Shaping a Minibinder Against Bacterial Acyl Carrier Protein

The target was a bacterial acyl carrier protein: MSSKETIRSFFGPELENNRVENGDSLLMAGIIDSLKMMDLITFLEKEFDVSIGDDELMPENFDSIEAIDAFILEKKAA

The starting design was a helical minibinder of 71 residues: MSLRERAEERVEEQGISDEEAEERAEEYEERLREALAEADDDDEEGLRRAWYLLKEELFYRAALSARRRRR

The site on the target was largely helical. It offered hydrophobic side chains, including Leu27, Met28, Met37, Met38 and Pro59, alongside polar Ser34 and acidic residues such as Asp39, Asp54 and Asp63. Each trial altered the template, meaning the best design up to that point. All structures and binding effects here came from computation, and none was measured.

In trial 1, with the binder's tyrosine 28 changed to phenylalanine, the predicted complex seemed about as tightly bound. Neither ring, on the second helix, made steady contact with the target, so the lost hydroxyl probably had little to do there. The template was kept.

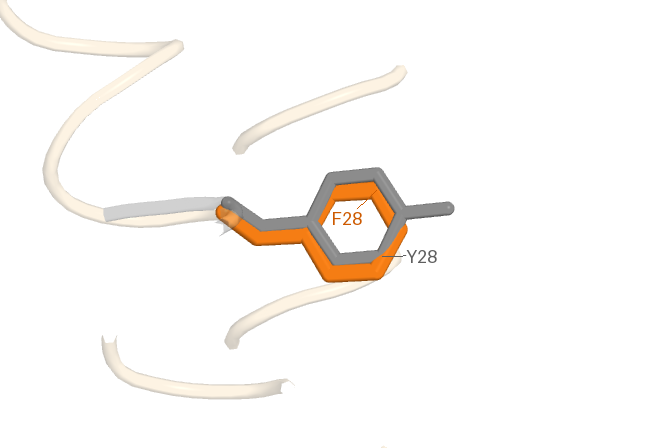
Tyrosine 28 to phenylalanine, with the old side chain gray, the new one orange, and no target residue (blue in the close-ups) near enough to draw. Only one of the repeated predictions is pictured each time, with dashes for its possible hydrogen bonds; the discussion ignores those that don't recur across predictions.

Trial 2 changed leucine 36 to alanine and glutamate 57 to tyrosine, and predicted binding fell steeply. Leu36 had rested against the target's Leu27, while Glu57, on the third helix, had hydrogen-bonded to its Ser34. The variant could not be placed reliably on the target, and either change might have been responsible.

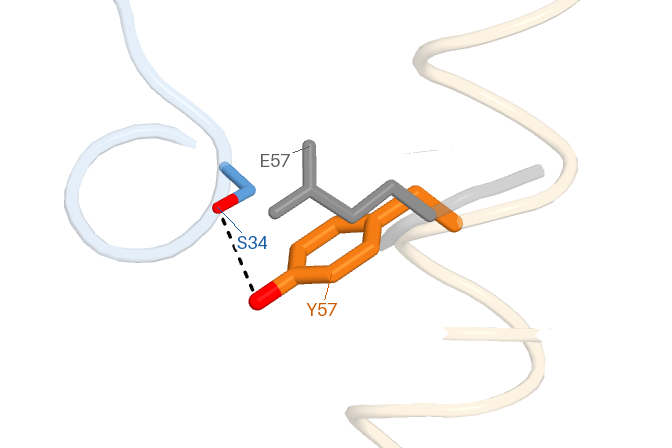
Glutamate 57 to tyrosine beside the target's Ser34.

The variant in trial 3, glutamate 57 to arginine, behaved as a weaker binder in the prediction. Arginine still hydrogen-bonded to the target's Ser34, but the binder's Trp51 lost its hydrogen bond to the backbone of target Leu57. The longer side chain may have shifted how the helix sat.

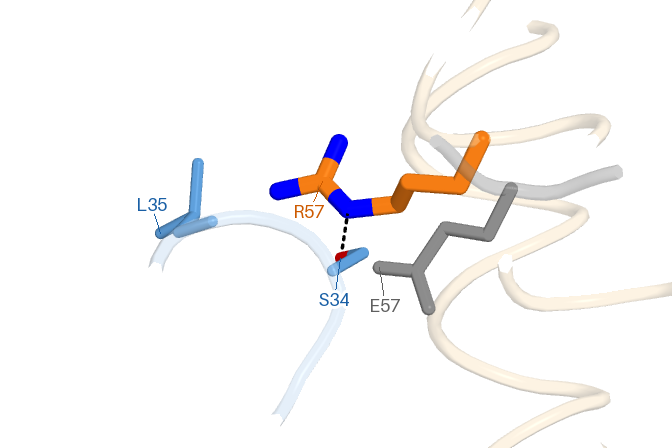
Glutamate 57 to arginine near the target's Ser34 and Leu35.

When trial 4 changed tryptophan 51 to methionine and leucine 58 to histidine, the complex was predicted to form far less readily. Trp51 had lain among the target's Leu27, Met37, Met58, Pro59, Phe62 and Asp63, and Leu58 against its Ser34, Met37 and Met38. No dependable binding arrangement emerged, plausibly because the pair removed so much hydrophobic contact.

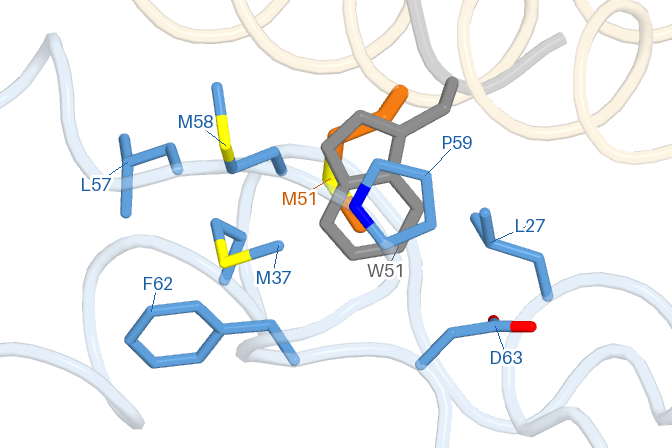
Tryptophan 51 to methionine among target residues including Leu27, Met37 and Phe62.

With alanine 39 changed to valine in trial 5, the modelled complex seemed about as tightly bound. Both versions of this loop residue touched the target's Met28, and the extra bulk found no new partner. Alanine stayed.

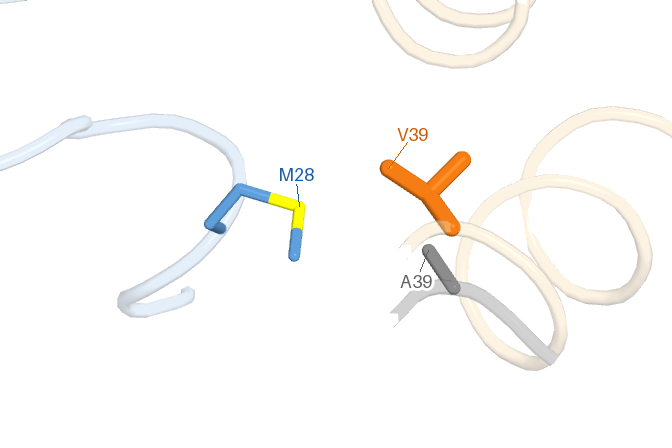
Alanine 39 to valine next to the target's Met28.

Trial 6 changed tryptophan 51 to lysine and glutamate 57 to asparagine, and expected binding dropped sharply. Again the binder found no reliable placement. A charged lysine would be a poor substitute for a broad ring in a mostly hydrophobic pocket, although the shorter asparagine might also have failed to reach the target's Ser34.

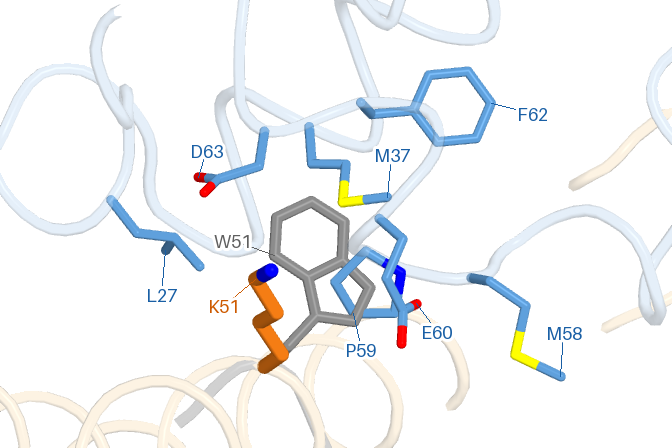
Tryptophan 51 to lysine among target residues including Leu27, Met37 and Pro59.

The variant in trial 7 combined leucine 3 to methionine, arginine 6 to proline and leucine 47 to alanine, and was computed to be a poorer binder. On the first helix, residue 3 moved from the target's Met38 to its Asp54 and Leu57. Proline, which tends to disrupt helices, lost the arginine's salt bridge to Asp54 and hydrogen bond to the Ile52 backbone. Ala47 only grazed target Met28. New hydrogen bonds from the binder's Ser2 apparently did not compensate.

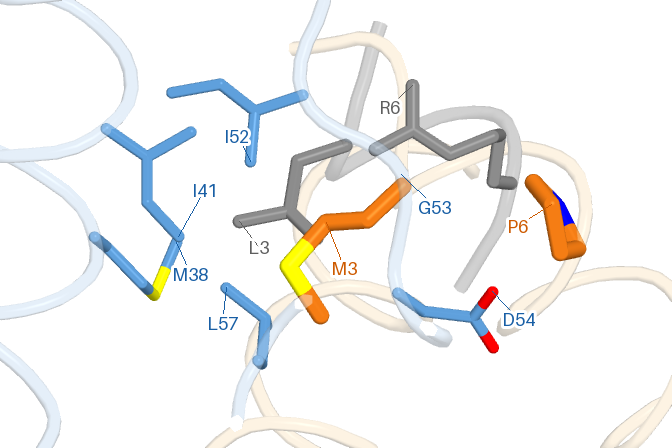
Leucine 3 to methionine and arginine 6 to proline near the target's Met38, Ile52 and Asp54.

After trial 8 changed aspartate 40 to lysine, the complex was expected to form about as readily. This loop residue had only brushed the target's Met28, and lysine made no lasting contact. The reversed charge seemed to have no partner, and the template stood.

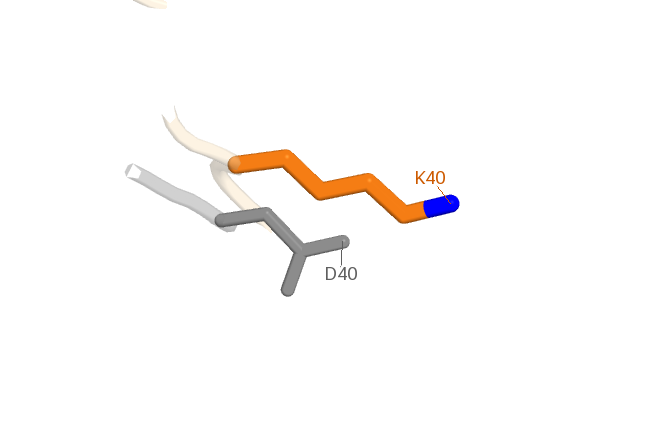
Aspartate 40 to lysine, with no target residue close enough to draw.

With arginine 61 changed to lysine and alanine 62 to arginine in trial 9, the predicted complex seemed more loosely bound. Lys61 gained a hydrogen bond to the target's Ser34, and Arg62 still touched Met38. However, the binder's Arg4 left Met38 and its Arg6 lost the bond to Ile52, suggesting that the first helix had been displaced.

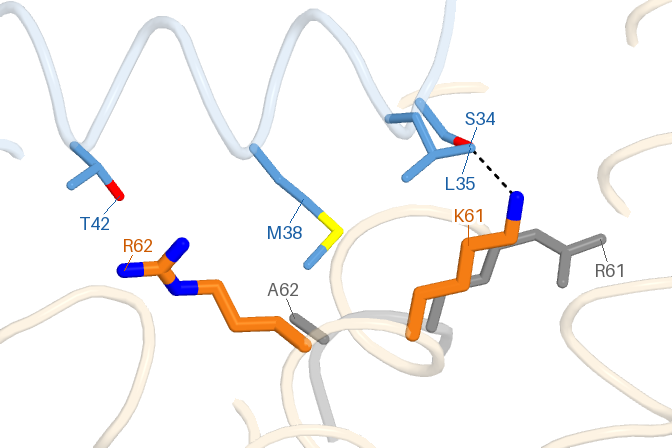
Arginine 61 to lysine and alanine 62 to arginine near the target's Ser34, Leu35 and Met38.

Trial 10 changed glutamate 26 to aspartate and serine 65 to glutamate, and predicted binding went up. Neither original residue had held a steady contact, and afterward Glu65 merely skimmed the target's Met38, so the contacts did not explain the gain. This design became the template.

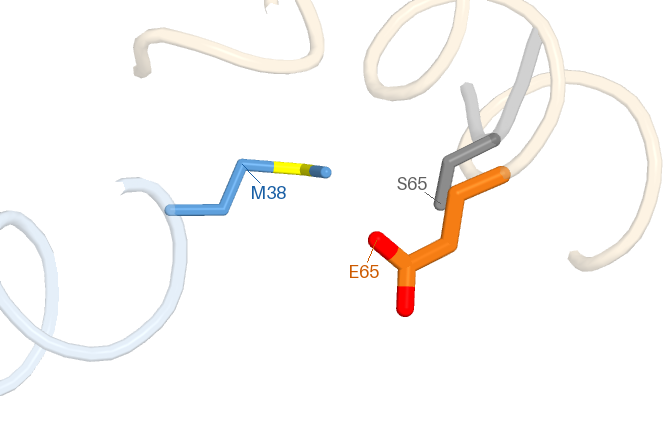
Serine 65 to glutamate near the target's Met38.

The variant in trial 11, leucine 47 to phenylalanine with phenylalanine 59 to asparagine, was modelled as an improved binder. Leu47 had made only glancing contacts, whereas Phe47 settled against the target's Leu27, Met28, Pro59 and Asp63. Residue 59 gave up a faint contact with Asp54, and the binder's Arg61 came to rest on target Leu35. The ring's better fit was a likely cause, though it was not tested alone. Both changes were carried forward.

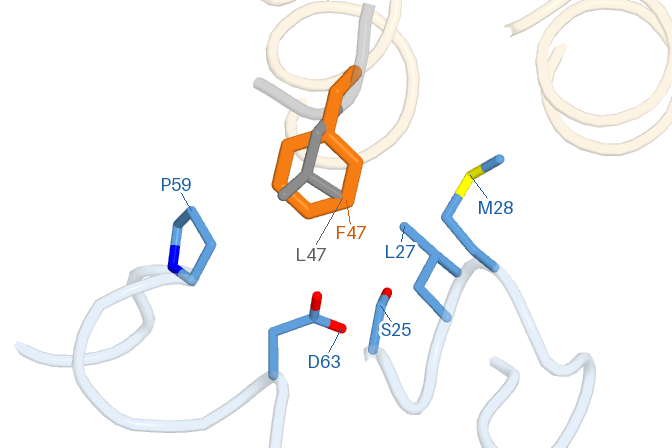
Leucine 47 to phenylalanine among the target's Leu27, Met28, Pro59 and Asp63.

When trial 12 changed leucine 3 to methionine and leucine 54 to histidine, the complex was predicted to form less readily. Met3 kept the contacts with the target's Met38 and Ile41. His54 retained Asp33 but exchanged Ser34 for Leu27 and Met37, and the binder's Arg61 slipped off Leu35. A polar ring may have been ill suited to those hydrophobic neighbors.

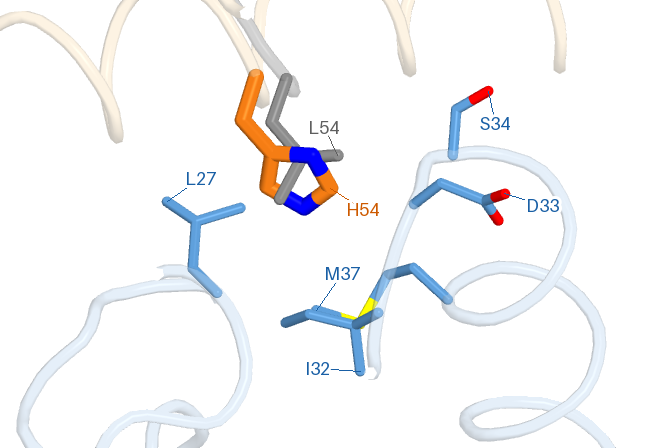
Leucine 54 to histidine near the target's Leu27, Asp33, Ser34 and Met37.

With phenylalanine 47 changed to isoleucine and arginine 61 to glutamate in trial 13, the computed complex seemed much more loosely bound. Ile47 held only the target's Met28, losing Leu27, Pro59 and Asp63, while Glu61 hardly reached Leu35. Both the lost packing and the added negative charge near an acidic target could have contributed.

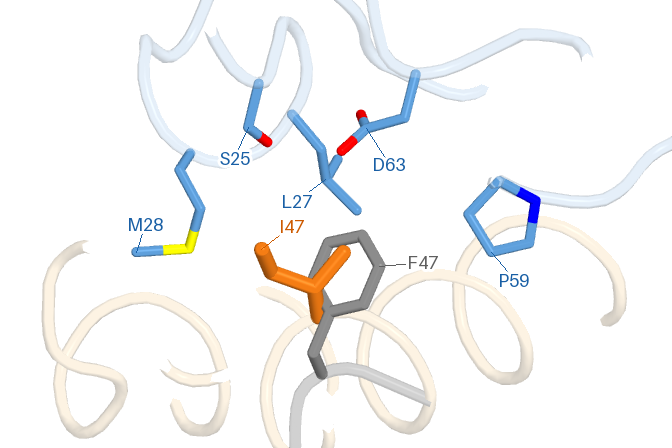
Phenylalanine 47 to isoleucine near the target's Leu27, Met28 and Pro59.

Trial 14 returned to alanine 39 to valine, and expected binding rose. As before, both residues touched the target's Met28, so the contacts did not show why a once neutral change now helped. Perhaps Phe47, now also against Met28, made the larger side chain useful. Valine entered the template.

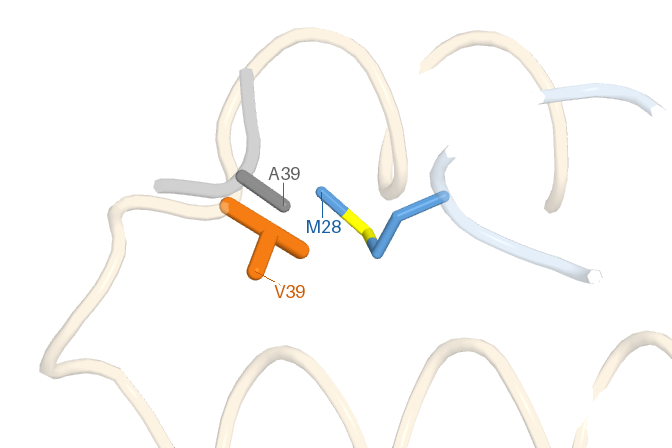
Alanine 39 to valine beside the target's Met28.

The variant in trial 15 combined methionine 1 to serine, glutamate 9 to alanine and lysine 55 to isoleucine, and behaved as a stronger binder in the prediction. Positions 1 and 9 had no steady contacts before or after. Ile55 lost the lysine's hydrogen bond to the target's Asp54 backbone and only brushed Leu57, while the binder's Leu58 gained contact with Met37. These shifts offered no clear explanation. All three changes were kept.

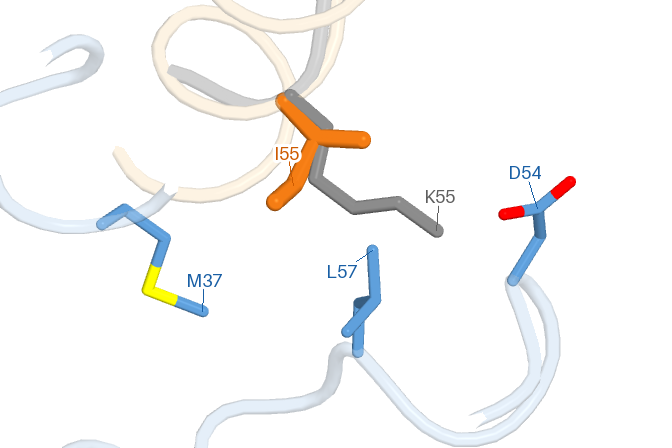
Lysine 55 to isoleucine near the target's Met37, Asp54 and Leu57.

After trial 16 changed arginine 6 to lysine and arginine 10 to glutamate, the complex was expected to form less readily. Both arginines had formed salt bridges with the target's Asp54. Lys6 kept its bridge but lost the hydrogen bond to Ile52, and Glu10 put a negative charge beside Asp54, probably repelling it. The binder's Arg4 also lost a salt bridge to target Asp39.

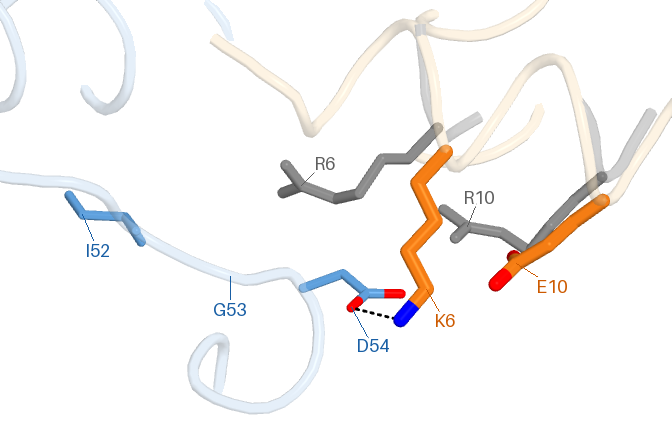
Arginine 6 to lysine and arginine 10 to glutamate near the target's Ile52 and Asp54.

With arginine 10 changed to histidine and alanine 62 to glutamate in trial 17, the modelled complex seemed more loosely bound. His10 lost the salt bridge to the target's Asp54. Glu62 stayed on Met38, but the binder's Leu3 left that residue, and its Arg4 lost bonds to target Asp39 and Thr42.

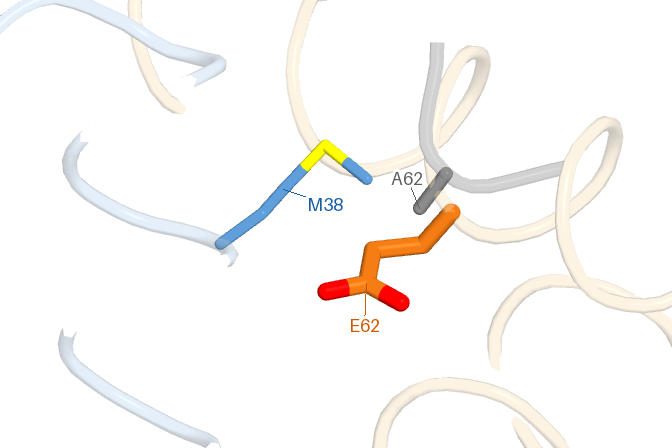
Alanine 62 to glutamate beside the target's Met38.

Trial 18 changed alanine 62 to tryptophan alone, and predicted binding went down. The ring reached the target's Ile41 as well as Met38, yet the binder's Leu3 moved off Met38 and Arg4 again lost Asp39 and Thr42. Arginine, glutamate and tryptophan at position 62 had each accompanied lost first-helix contacts, suggesting that bulk there crowded that helix.

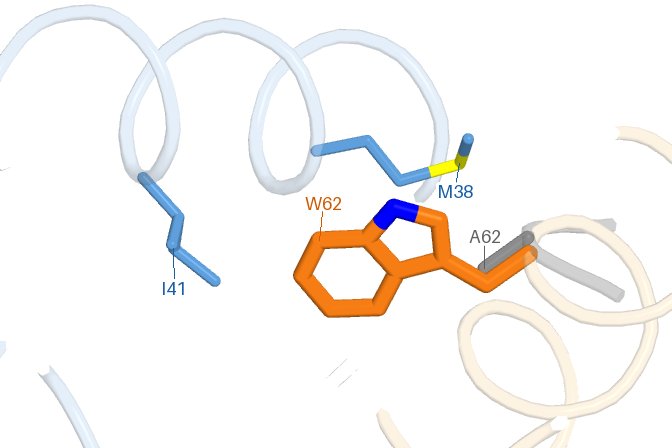
Alanine 62 to tryptophan near the target's Met38 and Ile41.

The variant in trial 19, phenylalanine 47 to tyrosine with arginine 61 to tyrosine, was computed to be a compromised binder. Tyr47 gained a hydrogen bond to the target's Asp63 but lost Leu27, while Tyr61 kept the contact with Leu35 without the positive charge. Either loss might have outweighed the new bond.

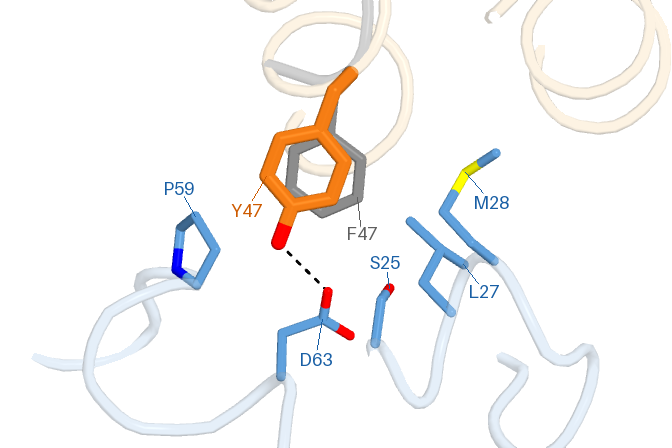
Phenylalanine 47 to tyrosine near the target's Leu27, Pro59 and Asp63.

The best design was the template from trial 15, which held the changes of trials 10, 11, 14 and 15. It was predicted to bind far better than the start, with a confidently modelled interface.

Its sequence was: SSLRERAEARVEEQGISDEEAEERADEYEERLREALAEVDDDDEEGFRRAWYLLIEELNYRAALEARRRRR

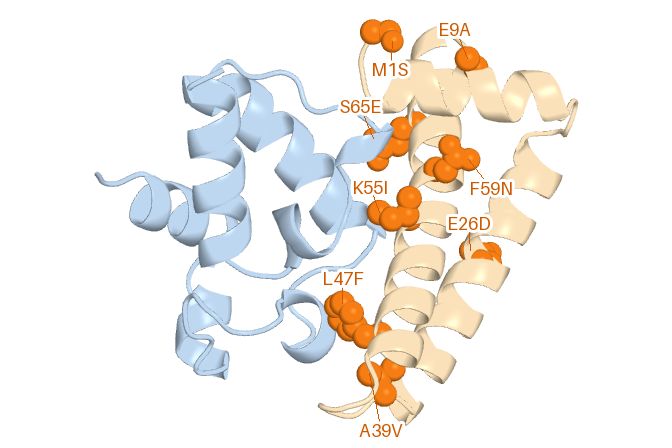
The whole final complex, with the target pale blue, the binder pale orange and the side chains that differ from the start as orange spheres.

The predictions favored a hydrophobic center built on the binder's third helix. Trp51 filled the pocket around the target's Met37 and Phe62, Phe47 covered Leu27, Met28 and Pro59, and Leu54 and Leu58 lay along the stretch from Asp33 to Met38. The binder's Leu3, Leu36 and Val39 extended this packing. Around it, the predictions favored arginines at binder positions 4, 6 and 10 facing the target's Asp39 and Asp54, glutamate at 57 for Ser34, arginine at 61 over Leu35, and a small residue at 62.

They argued against bulk at position 62, arginine at 57, negative charge beside the target's Asp54, and replacing the central hydrophobic side chains with smaller or more polar ones, though the last two lessons rested on combined changes. A new contact was often a poor bargain when established ones were lost with it.